# Substitutions in a minibinder against polynucleotide kinase

The target is polynucleotide kinase, possibly a single domain of it: MKNILVENLNLKLKEGHAVCFDFDGVIHKYSKGWQDGSIYDEYNKEIINLMCFLQKAGIPIFICSTREPMQIISWWNKQGFWCEAVSISNDKTFWNDLNCIGVTNRKLPAQLYIDDRAYNYSEQTMKEIILDLSVKE

The starting design is a 93-residue minibinder: GRTITRSVEETDETIILTVSITYPAAEASPEVEREIIIQALALLVLLFIEFMDKKGPGFKFKKMKQLVARERDGDNLIISVSAILFLLTPDDN

Here is the predicted structure of the unmutated complex.
């Protein structure tokens, strides 16, 4: 006789707490670095789909970038993704919307920042940080 | 050791993505169970990414529910994690 127990799966990430994605190098491949300031490259499909999964799991999602937010918003909304992007108004200090992607140039609170140029700091990672400061030949 | 299976079940109303991991009951502990659930969830996210990529950027759905199921099958335990995608209908606008 089989005993089956079914329950809601709770992610380690907390519902209602935002996750922040960087744009260039994360969402936008940005394989050639800076060129003329345009969004010239493909997007990372795996990142877009991860953003969708997290938002549908109840986690607000926003993009933080040094680019002007309207450039990213215009680009995003042209792609036909699962939801639209909107600018996060200056009077908001956090992002909790589950119906759209927020876009800002401010580092708002997030439970996780997904960025191609970051360390998850701990005592165990200090050596790795120091080694990355080493001189190239 | 451990056996991993993946499935996609589509109906008119839902798509269910499931990852199941079967492991010996002799290995059972709260710590192993947590490890198995974490592994299965990671694989479910990858399955979701693959599925959405195949559907293309125009595919949309209404909402998602995530479930974990635990069952025993003889000398084995099975942990299954699922994402249920609820499909849009004409009346959902």
């Amino acid at each position: 006789m089989k005993n089956i127990l079914v329950e809601n799966l709770n992610l380690k990430l907390k519902e209602g707490h935002a996750v922040c994605f960087d744009f260039d190098g994360v969402i936008h491949k940005y394989s050639k670095g800076w060129q003329d300031g345009s969004i010239y490259d493909e997007y990372n499909k795996e990142i877009i789909n991860l953003m969708c999964f997290l938002q549908k799991a109840g986690i607000p999602i926003f993009i933080c970038s040094t680019r002007e937010p309207m450039q990213i918003i215009s680009w995003w909304n042209k792609q036909g993704f699962w939801c639209e992007a909107v600018s996060i108004s200056n009077d908001k200090t956090f992002w909790n919307d589950l119906n759209c992607i927020g876009v800002t140039n401010r580092k708002l609170p997030a439970q996780l920042y997904i960025d191609d140029r970051a360390y998850n700091y701990s005592e165990q990672t200090m050596k790795e940080i120091i080694l990355d400061l080493s001189v190239k030949e | 050791g451990r056996t991993i299976t993946r499935s996609v079940e589509e109906t008119d109303e839902t798509i269910i993505l499931t990852v199941s991991i079967t492991y010996p009951a002799a290995e059972a502990s709260p710590e192993v169970e947590r490890e198995i659930i974490i592994q299965a969830l990671a694989l479910l996210v990858l399955l979701f990414i693959e599925f959405m990529d195949k559907k293309g950027p125009g595919f949309k759905f209404k909402k998602m529910k995530q479930l974990v199921a635990r069952e025993r099958d003889g000398d084995n335990l099975i942990i299954s994690v699922s994402a249920i995608l609820f499909l849009l209908t004409p009346d959902d606008n």

The target site combines a strand, running from Leu5 to Asn8 and followed by the loop residues Leu9 and Leu11, with a helical face bearing Lys45, Glu46, Asn49, Cys52, Phe53, Lys56 and Ala57. The binder's third strand pairs with the target strand, while its first helix lies against the helical face and a loop reaches target Trp82.

All structures and binding outcomes here come from computation, not measurement. Each step modifies the parent sequence, meaning the best design so far, and is compared with it.

## Step 1: Val45→Tyr and Asp53→Glu

In the binder's first helix, Val45 rests against target Phe53, and Asp53 forms a salt bridge with target Lys45. With both replaced, the design is predicted to bind much more weakly. No reliable placement of the binder emerges. Tyrosine may be too large for the valine's space, but the two effects cannot be separated.

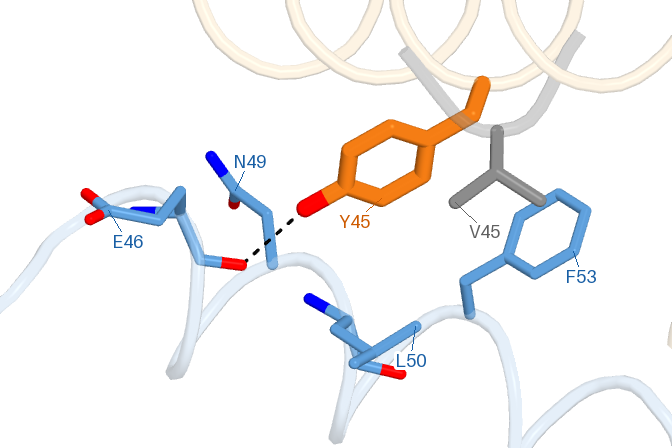
Val45→Tyr near target Glu46, Asn49, Leu50 and Phe53, with the old side chain gray, the new one orange and target residues blue. Each close-up shows one of several predicted models, with close polar atoms joined by dashes; the discussion ignores those that don't recur across predictions.

## Step 2: Met64→Phe

Binder Met64, on the third strand, lies against target Phe53, Lys56 and Ala57. The modelled interface deteriorates sharply with phenylalanine. The ring reaches the same residues, but binder Gln66 trades target Ala57 for Leu11, and binder Ile49 loses its backbone hydrogen bond to target Asn49. A rigid ring may displace neighbours that flexible methionine accommodates.

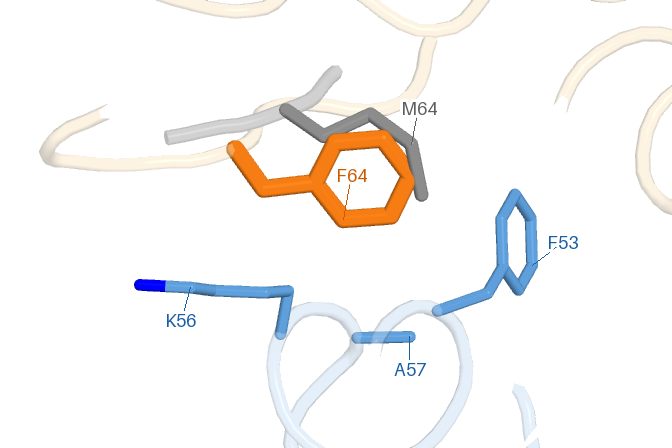
Met64→Phe with target Phe53, Lys56 and Ala57.

## Step 3: Ala69→Leu and Glu71→Ile

Further along the binder strand, Ala69 grazes target Leu5 and Val6, and Glu71 contacts target Ile4. Predicted binding is far weaker for this pair. The binder's position becomes uncertain, so contacts cannot show which substitution is responsible.

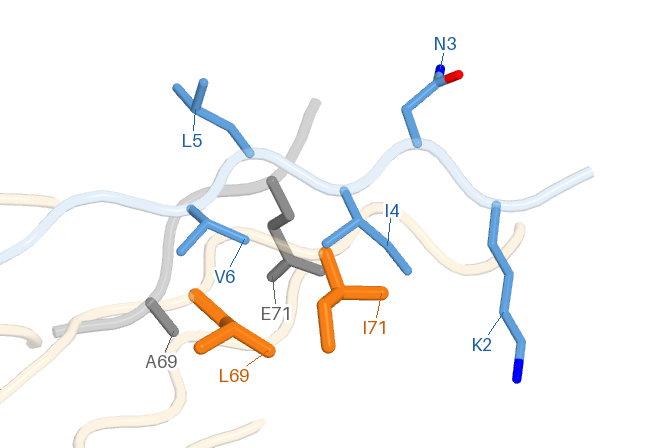
Ala69→Leu and Glu71→Ile beside target Lys2, Asn3, Ile4, Leu5 and Val6.

## Step 4: Leu41→Ile and Phe48→Tyr

On the binder helix, Leu41 meets target Leu11, while Phe48 covers target Cys52 and Phe53. Together the substitutions make the modelled interface much worse, leaving no dependable arrangement of the complex. A tyrosine hydroxyl could be costly to bury on this nonpolar patch, though isoleucine may also contribute.

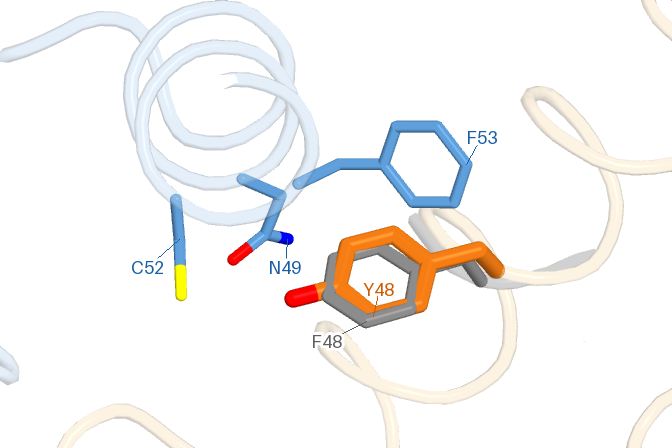
Phe48→Tyr with target Asn49, Cys52 and Phe53.

## Step 5: Leu67→Thr

Leu67, on the binder's third strand, sits against target Val6. The threonine variant is predicted to bind more weakly. The contact survives, but a smaller, more polar side chain probably covers the valine less well.

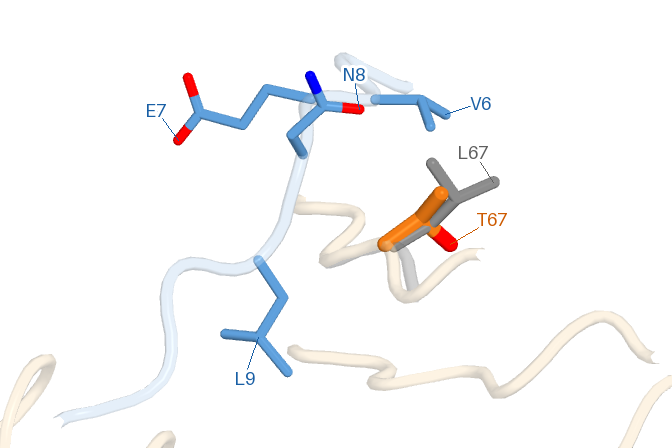
Leu67→Thr alongside target Val6, Glu7, Asn8 and Leu9.

## Step 6: Phe61→Trp

The binder's loop residue Phe61 touches target Cys52 and Lys56, and its backbone hydrogen-bonds to that lysine. Tryptophan brings a large drop in predicted binding. It still touches target Lys56, but loses Cys52 and the hydrogen bond, and contacts along the binder helix rearrange. The larger ring seems not to fit the same space.

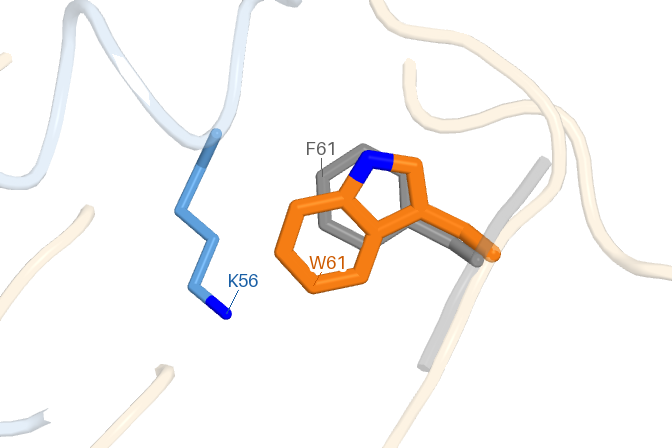
Phe61→Trp at target Lys56, with the old binder laid onto the new pose.

## Step 7: Gln66→Tyr

Gln66, on the binder's third strand, makes a backbone-to-backbone hydrogen bond with target Leu9 and contacts both Leu9 and Ala57. With tyrosine, the design is expected to bind far more weakly. It has no well-defined position on the target, perhaps because the ring crowds the junction between the target's strand and helix.

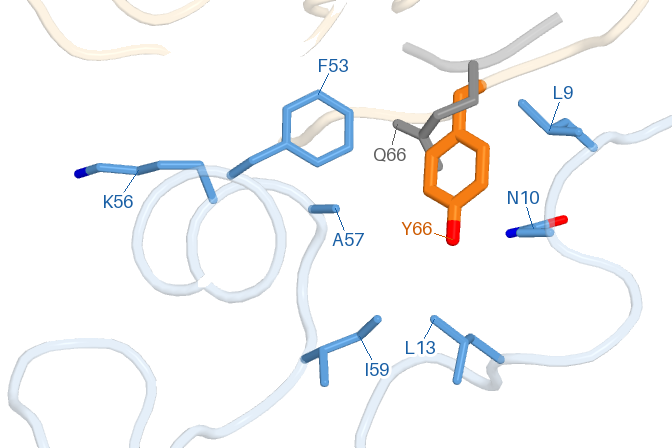
Gln66→Tyr among target Leu9, Asn10, Leu13, Phe53, Lys56, Ala57 and Ile59.

## Step 8: Lys60→Glu

Lys60 extends from the binder loop to lie on target Trp82. The modelled interface deteriorates greatly when its charge is reversed. Glutamate only brushes the ring. Lysine's long chain and positive charge both suit an electron-rich aromatic face, which may explain the difference.

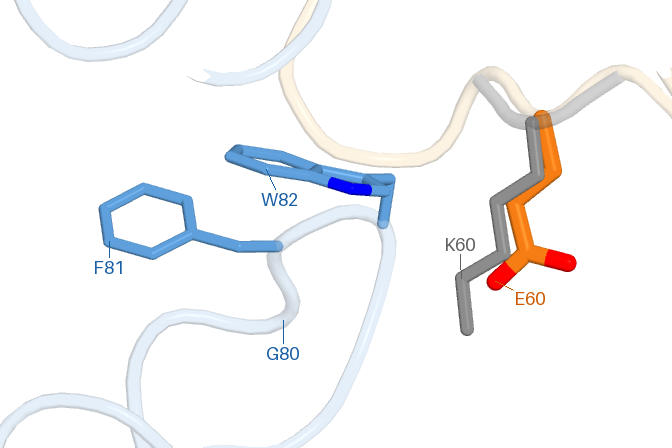
Lys60→Glu near target Gly80, Phe81 and Trp82.

## Step 9: Gln66→Trp and Leu67→Lys

In the parent sequence, Gln66 contacts target Leu9 and Ala57, and Leu67 contacts target Val6. The double variant is predicted to bind much more weakly. Tryptophan reaches target Leu11 and Leu13, while lysine skims target Asn8. The strand pairing slips by two residues: binder Val68 now bonds with target Leu9 instead of Glu7, and binder Arg70 with target Glu7 instead of Leu5. Either substitution could drive this shift.

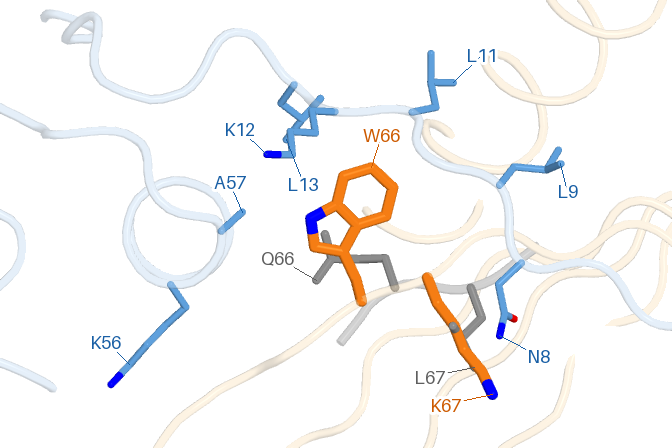
Gln66→Trp and Leu67→Lys with target Asn8, Leu9, Leu11, Lys12, Leu13, Lys56 and Ala57.

## Step 10: Met52→Ile and Arg72→Met

Met52 on the binder helix leans on target Asn49, and Arg72 on the third strand just reaches target Asn3. Predicted binding weakens with these substitutions. Isoleucine keeps the Asn49 contact, and the new methionine makes only glancing contact with target Met1, Lys2 and Asn3. The contacts offer no clear explanation.

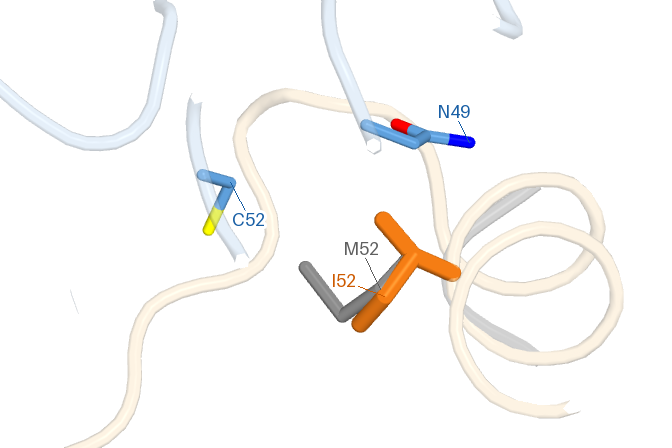
Met52→Ile beside target Asn49 and Cys52.

## Step 11: Asp53→Trp

Binder Asp53, the salt-bridge partner of target Lys45, now changes alone. The modelled interface deteriorates. Tryptophan finds no lasting partner, and the helix contacts reshuffle, with binder Phe48 exchanging target Cys52 for Lys56. Losing the charge pair is a plausible cause.

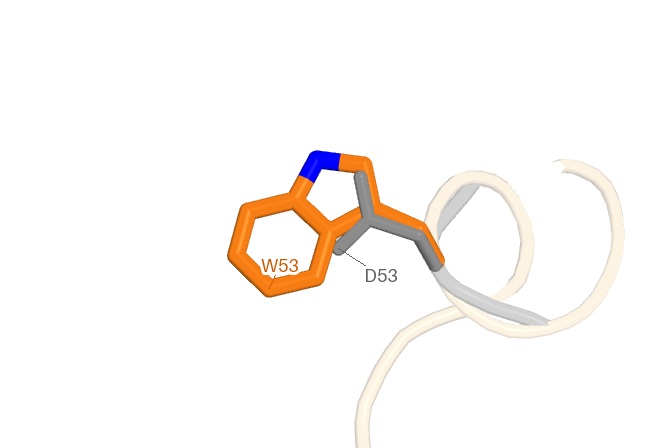
Asp53→Trp, with the old binder laid onto the new pose and no target residue close enough to draw.

## Step 12: Met64→Val and Ala69→Val

On the binder strand, Met64 contacts target Phe53, Lys56 and Ala57, while Ala69 lightly touches target Leu5 and Val6. Much weaker binding is predicted with valine at both. Binder Val64 keeps its partners and adds a backbone hydrogen bond with target Lys56, whereas Val69 makes no consistent contact. The binder helix loses contacts with target Leu11 and Cys52 and its hydrogen bond to Asn49. A shorter residue 64 may alter how the helix sits, although its role is not isolated.

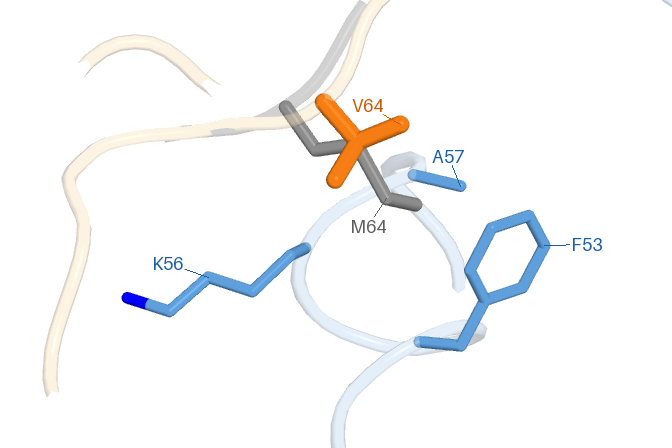
Met64→Val against target Phe53, Lys56 and Ala57.

## Step 13: Phe48→His

Binder Phe48 presents its ring to target Cys52 and Phe53. Histidine makes the modelled interface far worse, and the binder cannot be placed with confidence. As with the tyrosine in step 4, a more polar ring appears ill suited to this patch.

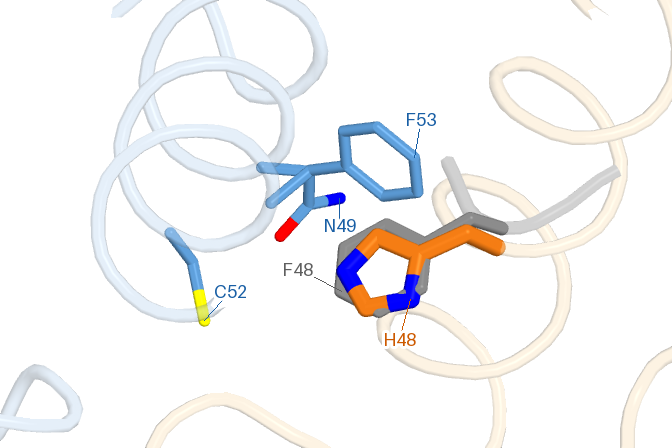
Phe48→His with target Asn49, Cys52 and Phe53.

## Step 14: Asp53→Tyr

Tyrosine replaces the binder aspartate that pairs with target Lys45. This design is predicted to bind more weakly. The ring lies against the lysine but cannot form a salt bridge. Binder Glu71 gains contact with target Lys2, while binder Lys60 leaves target Trp82. Either loss could account for the result.

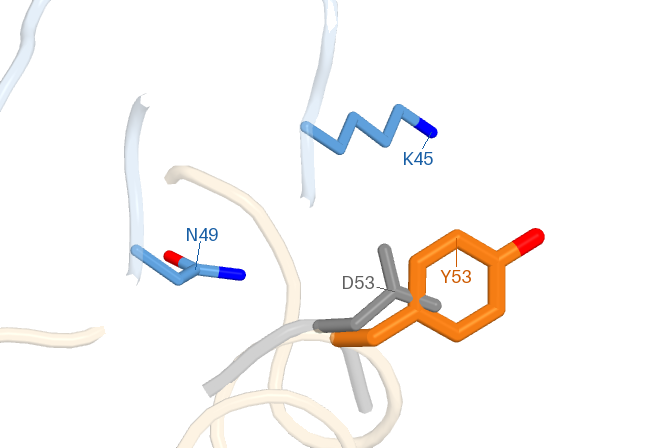
Asp53→Tyr near target Lys45 and Asn49.

## Step 15: Gln66→Asp

Binder Gln66 spans target Leu9 and Ala57. With aspartate, the modelled interface deteriorates severely. The backbone hydrogen bond and contact with Leu9 remain, but the Ala57 contact is lost. A short, charged side chain is probably unfavorable in these largely nonpolar surroundings.

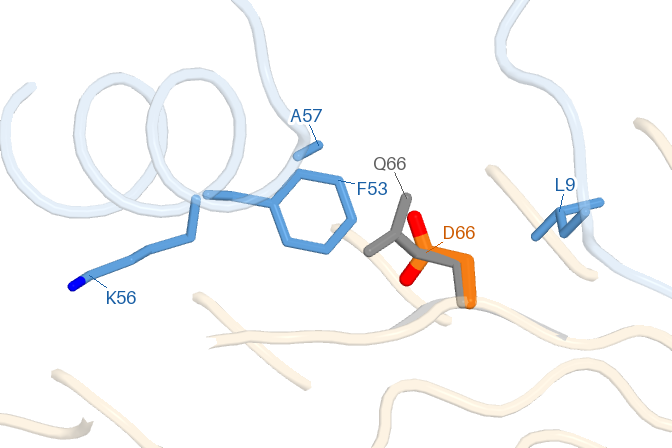
Gln66→Asp with target Leu9, Phe53, Lys56 and Ala57.

## Step 16: Leu41→Ala

Leu41 on the binder helix touches target Leu11. The alanine variant is predicted to bind more tightly and becomes the parent sequence, replacing the starting design. Alanine contacts target Leu9 instead. Its small size may let the helix settle against the target loop, which the isoleucine of step 4 would be less likely to allow.

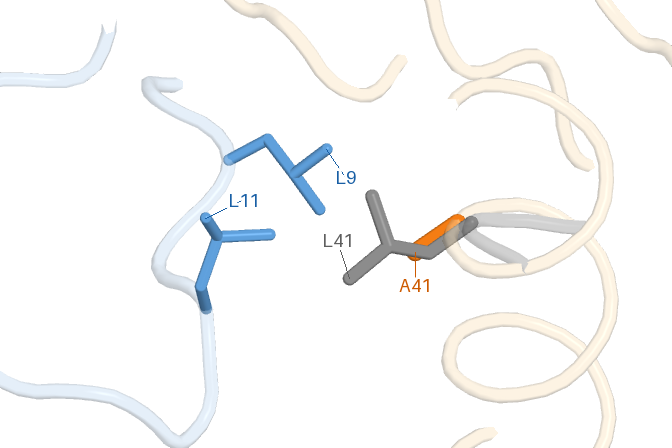
Leu41→Ala beside target Leu9 and Leu11.

## Step 17: Arg34→Met

Arg34, earlier in the binder helix, has no persistent target contact. Predicted binding is weaker with methionine, so the parent sequence keeps arginine. Methionine also finds no partner. Binder Ile38 gains contact with target Leu11, but binder Gln66 and Val68 lose their backbone pairing with target Leu9 and Glu7, though the glutamine still hydrogen-bonds to Leu9. The effect seems indirect, and its cause is unclear.

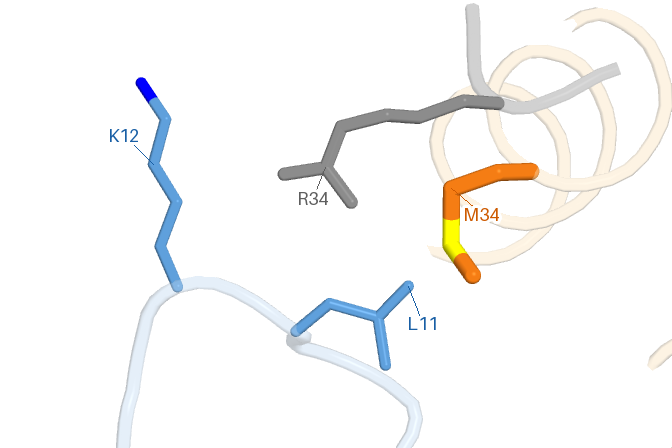
Arg34→Met with target Leu11 and Lys12.

## Step 18: Gln66→Leu and Arg70→His

Binder Gln66 contacts target Leu9 and Ala57. On the same strand, Arg70 pairs with the backbone of target Leu5 and forms a salt bridge with target Glu7. The modelled interface improves, and both substitutions are carried forward.

Both backbone pairings persist. Leucine nestles among target Leu9, Leu11 and Phe53, while histidine rests on target Leu5 and hydrogen-bonds to Glu7. Leucine plausibly fills the nonpolar junction without the bulk of tyrosine or tryptophan or the charge of aspartate, but neither substitution is tested alone.

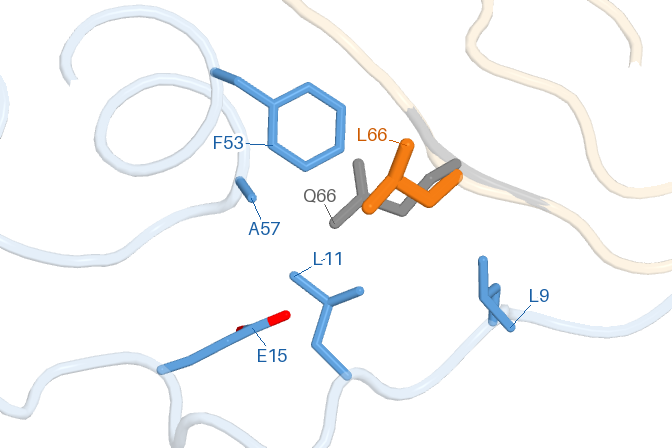
Gln66→Leu among target Leu9, Leu11, Glu15, Phe53 and Ala57.

## The final design

The best design overall carries Leu41→Ala, Gln66→Leu and Arg70→His: GRTITRSVEETDETIILTVSITYPAAEASPEVEREIIIQAAALLVLLFIEFMDKKGPGFKFKKMKLLVAHERDGDNLIISVSAILFLLTPDDN

It is predicted to bind more tightly than the starting design, and its interface is modelled with confidence.

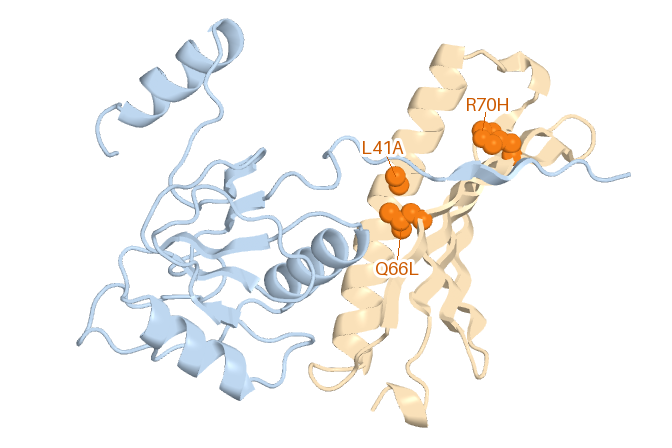
The whole final complex, with the target pale blue, the binder pale orange and side chains that differ from the start as orange spheres.

## What this target wants from a binder

The predictions favor a binder strand whose positions 66, 68 and 70 pair with the backbone of target Leu9, Glu7 and Leu5. Leucine at 66 together with histidine at 70 is the preferred combination. Binder Leu67 covers target Val6, and binder Val68 and Val81, neither of them varied, flank target Leu9.

Against the target helix, the models favor closely fitted nonpolar side chains. Binder Val45, Phe48, Phe61 and Met64 cover the patch formed by target Cys52, Phe53, Lys56 and Ala57, with binder Ile49 and Met52 beside target Asn49.

At the edges, the predictions prefer a small residue at binder position 41, arginine at 34 and lysine at 60, which faces target Trp82. Aspartate at binder position 53 fares better than aromatic residues, although its salt bridge is not among the final model's contacts.

Predicted binding suffers with larger rings at binder positions 61 and 64, a polar ring at 48, threonine at 67, an acid at 60, and an acid or aromatic ring at 66. The predictions favor side chains that match the space and polarity available while leaving the strand pairing in register.